The target was a NIPSNAP domain-containing protein from Acidimicrobiia, and the sequence used may be a single domain of it. Its site spanned helices, loops and neighbouring strands, with aromatic and charged side chains close together. The binder was a helical minibinder of 79 residues. All structures and outcomes here were computed, and none was measured in an experiment.

Target sequence: MSHLYEFRDYHFNGDFDAYKEWWKEGLAVLGARMDVLGVWFDCGIPARISGADPMPLPHGSANVTWVIRWDDLAQRDQTWEALQDNEEWIACAERHPGFEGYQHMSVRFLEQL

Starting binder sequence: RRRERREARIRRRLRRLLREVLEAMKNPGDFDDKRIDRAFFDAFQLQDVLPGADPEFDAEARLVIQLLRLLLRRRRRRR

The predicted pose of the binder on its target:
């Protein structure tokens, strides 16, 4: 009945325009295999943080967020594991503007109210 | 049992990747920029499929990333 929601928050400080362009292909490949609810990019408005900053300087708050809906953790883990050797995903990743650009990555598992 | 075998497989992949990167630190010509980027991709994917309950796994994955950043800097300086 209830679903598992995976929230992925990244800070990418490489070529951000190339990264957004790459995401068009990335979303097509990933979306064929998982239920991606959305991908959002920093729009230039500074983050507003009250209390302790979970993504402290020098890298700052995440500038990319995307969300995936799963049946359960087993489906999620199996899908990501299968992608490790998937030739279409690997080829897509080879066109990525550089994985060195990820300064932090955070993955949260949430349930819906 | 299936979950334990899967986790063991992922951990072996990480250990193999770490050994390859350590060898590349000794023999800088073993990894070109494309192989370094593929190693970043592999390392991030491995972190993603084993939930972080094991501090030793997390430390090894972070070490791989740190070594790859150093190797990339060394290659770019030699150019």
């Amino acid at each position: 009945m209830s679903h598992l929601y995976e929230f992925r928050d990244y800070h990418f400080n490489g070529d951000f325009d190339a990264y957004k362009e790459w995401w068009k292909e990335g979303l097509a490949v990933l979306g064929a295999r998982m239920d991606v609810l959305g991908v959002w990019f920093d729009c230039g408005i500074p983050a507003r943080i009250s209390g302790a900053d979970p993504m402290p300087l020098p890298h700052g708050s995440a500038n990319v967020t995307w969300v995936i809906r799963w049946d359960d953790l087993a489906q999620r883990d199996q899908t990501w594991e299968a992608l490790q050797d998937n030739e279409e995903w690997i080829a897509c990743a080879e066109r990525h503007p550089g994985f060195e650009g990820y300064q932090h990555m955070s993955v949260r598992f949430l349930e819906q109210l | 049992r299936r979950r334990e075998r899967r986790e063991a497989r992922i951990r072996r992949r990480l250990r193999r990747l770490l050994r390859e990167v350590l060898e590349a630190m000794k023999n800088p010509g073993d990894f070109d920029d494309k192989r370094i980027d593929r190693a970043f991709f592999d390392a991030f994917q491995l972190q993603d499929v084993l939930p972080g309950a094991d501090p030793e796994f997390d430390a090894e994955a972070r070490l791989v990333i740190q070594l790859l950043r150093l190797l990339l800097r060394r290659r770019r300086r030699r150019r």

Each step changed the binder and was compared with the baseline, the best design up to that point.

The first step was I10K/L46F. I10, in the binder's first helix, lightly brushed target E81, and L46, in its second, grazed target Q84. The modelled interaction got much weaker. The variant could not be placed reliably on the target, and such faint original contacts did not explain why.

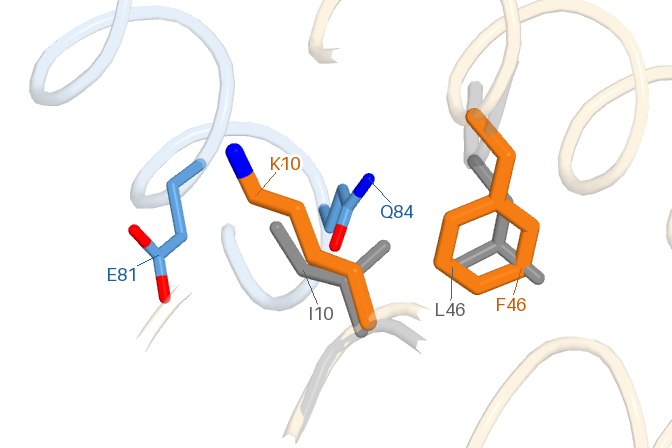
I10K/L46F near target E81 and Q84, with old side chains in gray, new ones in orange and target residues in blue. Each close-up shows one of several predicted models, with close polar atoms joined by dashes; some don't hold up in repeat predictions, and the text doesn't count them.

Next came D48A/L72A. D48, in the second helix, formed salt bridges with target R8 and R76 and a backbone hydrogen bond to the latter, but lay near the like charge of target E6. L72, in the third helix, rested against target E100. Predicted binding was about unchanged. A48 kept the backbone bond and met target W80, while A72 only grazed E100. Relief from repulsion and the new contact may have offset the lost salt bridges.

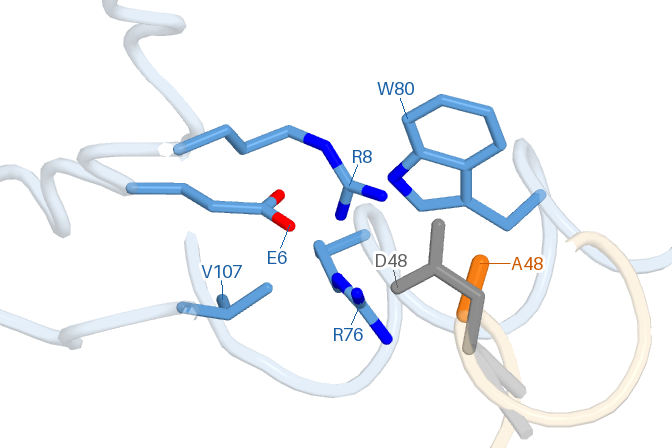
D48A with target E6, R8, R76, W80 and V107.

F44I/R69Y changed a second-helix ring nestled against target F99, Y102 and M105, and a third-helix arginine hydrogen-bonded to the backbone of target E100 and Y102. The pair was predicted to destabilize the complex greatly, and no dependable binding mode emerged. Isoleucine may have filled the aromatic patch poorly, or tyrosine may have been a poor substitute for arginine.

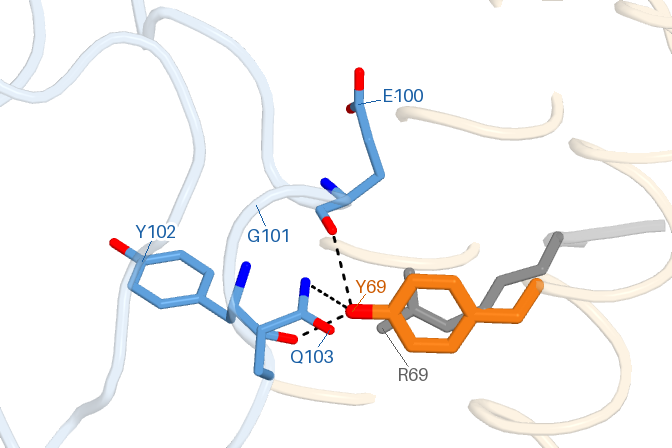
R69Y with target E100, G101, Y102 and Q103.

In I10Y/V49L, the isoleucine had just reached target E81, and the second-helix valine had sat against target W80, E81 and Q84. The modelled interaction stayed about as strong. Y10 lay against E81 and hydrogen-bonded to it, and L49 kept the valine's partners. Binder R13 lost its salt bridge to target D85 and binder Q45 its backbone bond to Q84, so gains and losses may have cancelled.

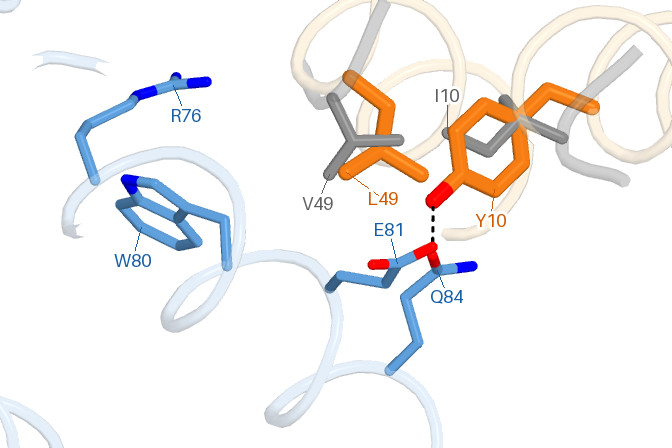
V49L and I10Y with target R76, W80, E81 and Q84.

Q45M replaced a second-helix glutamine that hydrogen-bonded to target W89 and touched target Q84, with a backbone bond there too. It was predicted to leave binding much as it was. Methionine kept the backbone bond and settled against target W80, L83 and Q84, apparently trading the bond to W89 for nonpolar contact of similar worth.

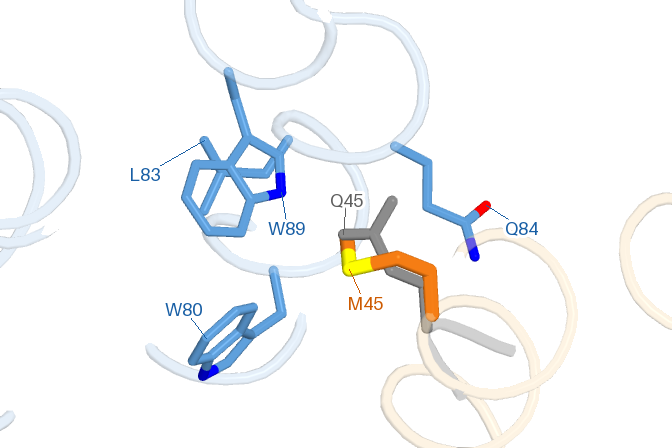
Q45M with target W80, L83, Q84 and W89.

F40T/D48W altered two second-helix residues, the phenylalanine lying against target E100 and the aspartate paired with target R8 and R76. Predicted binding weakened sharply, leaving the binder's placement uncertain. Tryptophan may have been too large for position 48, or threonine, which is small and favors helices less, may have been unsuitable at 40.

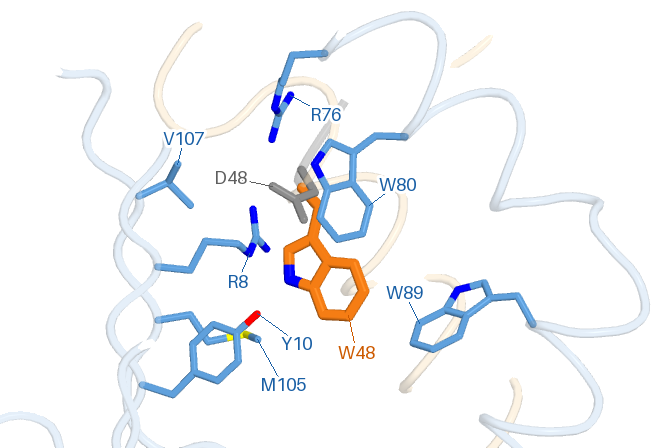
D48W with target R8, Y10, R76, W80, W89, M105 and V107.

R76W changed the binder's own R76, a third-helix residue that formed a salt bridge with target E100. This change alone was predicted to destabilize the complex severely, and there was no trustworthy structure to inspect. A flexible, charged side chain had given way to a large rigid ring, so either lost charge or added bulk could have been responsible.

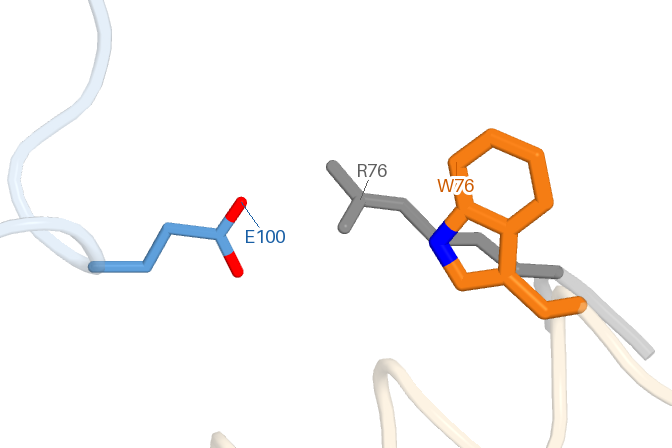
Binder R76W beside target E100, with the variant laid onto the earlier design's pose.

F40I/Q45F followed. Binder F40 had leaned on target E100, and binder Q45 had hydrogen-bonded to target Q84 and W89. The modelled interaction got far weaker, with no well-defined arrangement of the two proteins. A rigid ring at 45 might not have fitted where flexible methionine had, but isoleucine at 40 was also a suspect.

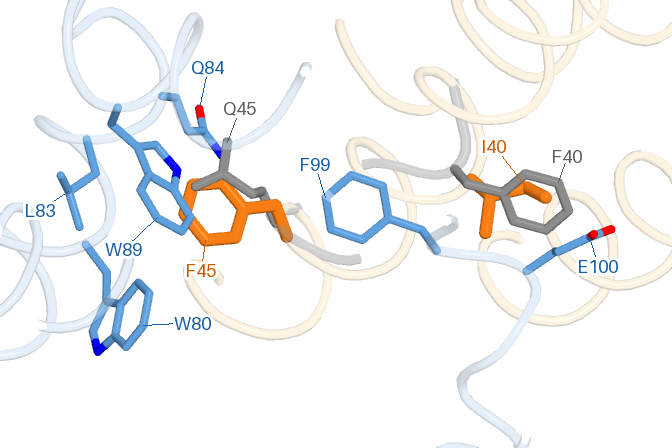
Q45F and F40I with target W80, L83, Q84, W89, F99 and E100.

R13K exchanged a first-helix arginine that made a hydrogen bond to target Q84 and a salt bridge to target D85. The predicted stability of the complex hardly moved. Lysine kept only the salt bridge, suggesting that the hydrogen bond added little.

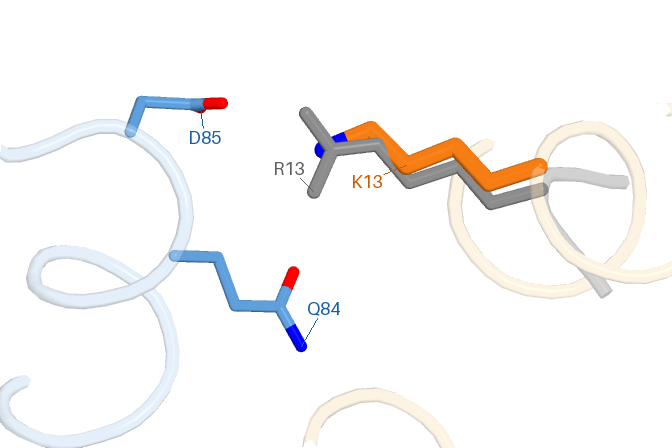
R13K with target Q84 and D85.

In F44Y/P51V, the phenylalanine had lain against target F99, Y102 and M105, while the proline, in the loop after the second helix, had no lasting target contact. The pair was predicted to strengthen binding and became the baseline. Y44 kept the same partners, and V51 grazed target R76. Binder D48 lost both its repulsion with target E6 and its salt bridge to target R76, and came against target W80. Binder V49 gained a backbone bond to target R76, and binder I10 closed on target E81. The end of the helix seemed to have settled differently, though neither change could be credited alone.

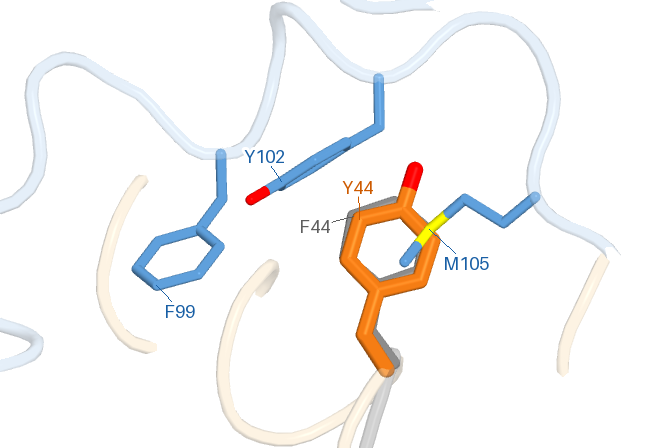
F44Y with target F99, Y102 and M105.

E23D shortened a first-helix residue that made no persistent contact with the target. Binding was predicted to stay about the same. Aspartate kept the charge and likewise stayed clear of the interface.

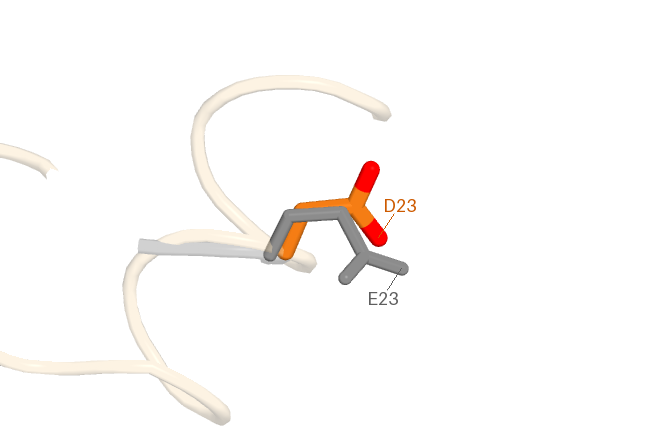
E23D, with no target residue near enough to draw.

R6L/F41W came next. R6, in the first helix, lay along target D77, Q78 and E81 and formed a salt bridge with E81. F41, in the second, touched target W89, A93 and F99. The modelled interaction got weaker. Leucine kept the neighbours but lost the salt bridge, and tryptophan reached target I90 while losing W89. Either loss could have outweighed a new salt bridge between binder R3 and target D77.

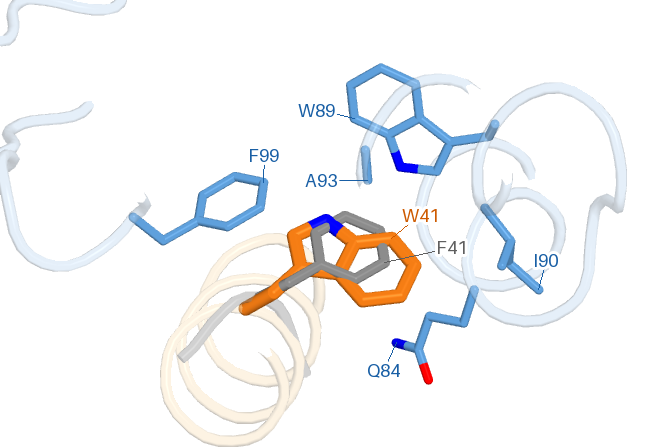
F41W with target Q84, W89, I90, A93 and F99.

With F40L/R76A, the binder gave up a ring that now touched target F99 and E100, along with its salt bridge from R76 to E100. Predicted binding held roughly steady. L40 kept both partners, A76 made no sustained contact, and binder R69 gained a hydrogen bond to target Q103. The salt bridge was dispensable in this setting, which pointed to bulk as the likelier problem with R76W.

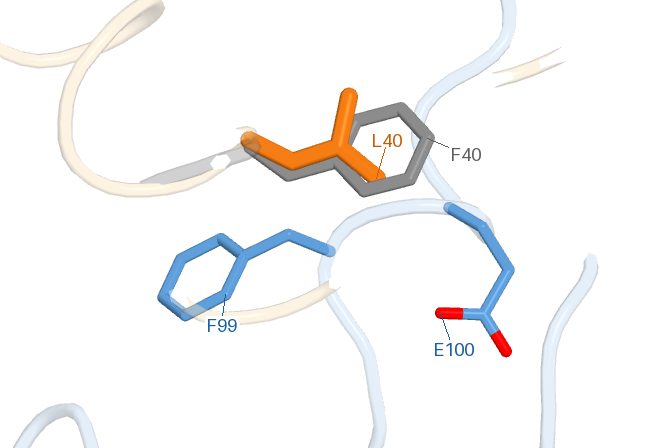
F40L with target F99 and E100.

R78A trimmed an arginine near the end of the third helix that had no stable contact with the target. It was predicted to stabilize the complex and was carried forward. Alanine made no steady contact either, so the interface did not explain the gain. Less crowding of positive charge in the binder's arginine-rich tail was one possibility.

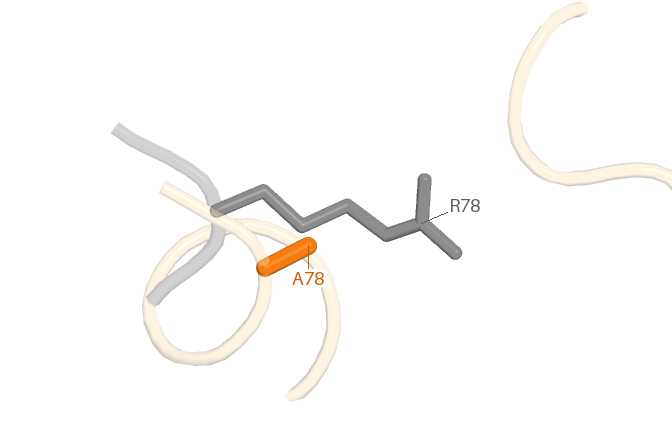
R78A, with no target residue near enough to draw.

I10E/F40I changed an isoleucine that brushed target E81 and Q84 and the ring against target F99 and E100. The modelled interaction became much weaker. E10 put a negative charge beside E81, binder R6 lost its salt bridge there, and binder Q45 lost its hydrogen bond to target W89. I40 kept the ring's partners. Repulsion was a plausible cause, but every variant with isoleucine or threonine at 40 had fared badly, always alongside another change. Both branch next to the backbone, which suits a helix less well than leucine's shape.

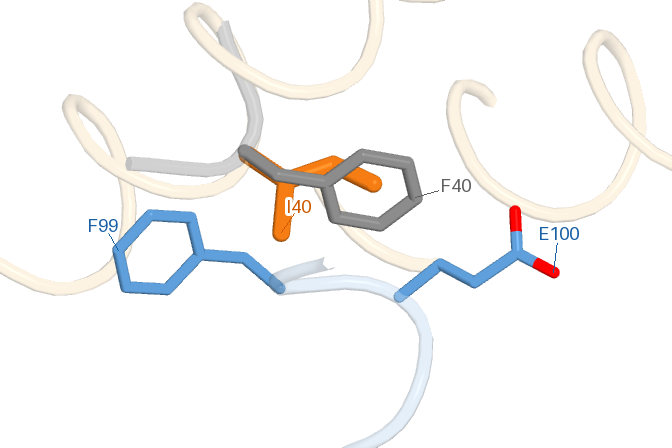
F40I with target F99 and E100.

In R2E/D48S, the first-helix arginine had no regular target partner. The aspartate had a salt bridge to target R8, a backbone bond to target R76 and contact with target W80. Together the changes were predicted to strengthen binding, giving a new baseline. S48 hydrogen-bonded to R8 and kept the other contacts, while E2 stayed off the target. A small, neutral hydroxyl may have been easier to bury than a charge, though R2E could have helped by offsetting the first helix's positive charge.

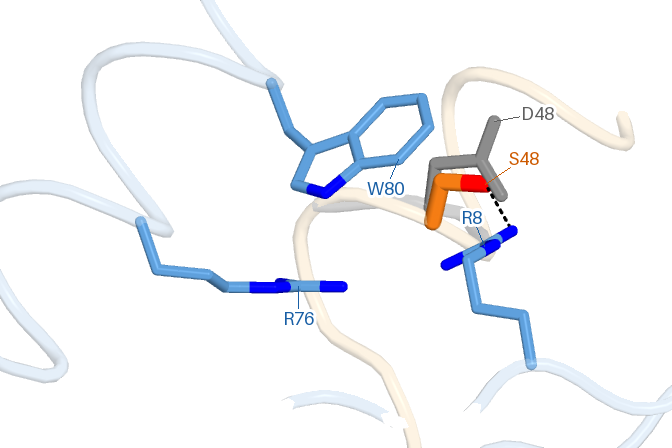
D48S with target R8, R76 and W80.

D58E/R69Y paired two third-helix changes, at an aspartate away from the target and at the arginine bonded to the backbone of target E100 and Y102. It was predicted to weaken binding greatly. E58 remained out of contact, and Y69 still bonded to both residues and lay against E100. However, binder R6 slipped from target Q78, I10 from target E81, and V49 lost its backbone bond to target R76. Tyrosine may have shifted the binder. R69Y had now featured in two large predicted losses, though never alone.

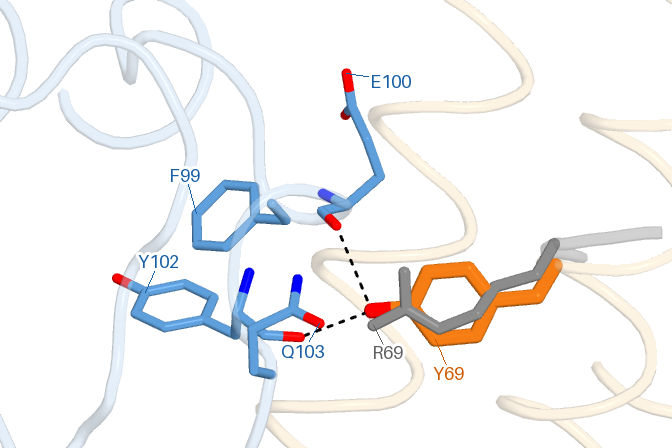
R69Y with target F99, E100, Y102 and Q103.

Q45M/A53P changed the glutamine that touched and hydrogen-bonded to target W89, plus a loop alanine with no enduring target contact. The modelled interaction was about as strong as before. M45 lay against target W80, L83, Q84 and W89, and P53 stayed off the target. As before, nonpolar contact seemed to compensate for the lost hydrogen bond without improving on it.

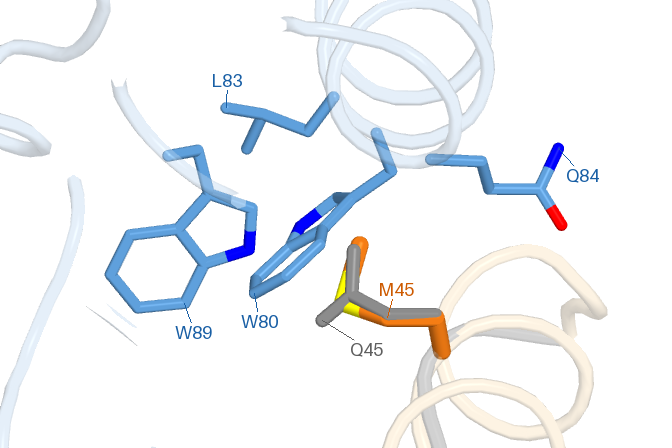
Q45M with target W80, L83, Q84 and W89.

The best design overall carried R2E/F44Y/D48S/P51V/R78A. It was predicted to bind far more strongly than the start, with a confidently modelled interface.

Final binder sequence: RERERREARIRRRLRRLLREVLEAMKNPGDFDDKRIDRAFFDAYQLQSVLVGADPEFDAEARLVIQLLRLLLRRRRRAR

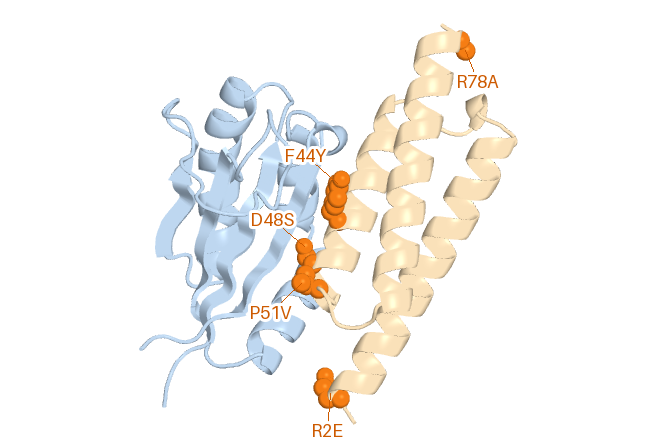
The whole final complex, with the target in pale blue, the binder in pale orange and side chains that differ from the start as orange spheres.

The predictions favored a binder whose second helix carried the core of the interface. That meant phenylalanine at 41 against target W89, I90, A93 and F99, and an aromatic ring at 44 against target F99, Y102 and M105, with tyrosine in the best design. Position 40 accepted phenylalanine or leucine, 45 glutamine or methionine, and 49 valine or leucine. Small side chains suited 48, where serine reached target R8, and valine at loop position 51 ended up against target V107.

Around that core, the predictions favored positive side chains at binder 6, 9 and 13, facing target E81 and D85, and arginine at binder 69 for the backbone of target E100 and Y102. Fewer arginines at the binder's ends also accompanied gains. The clearest thing to avoid was tryptophan at binder 76. Judged only from paired changes, the predictions also disfavored isoleucine or threonine at 40, isoleucine at 44, tyrosine at 69, large rings at 45 or 48, a charge at 10, and the combinations involving L46F or R6L/F41W.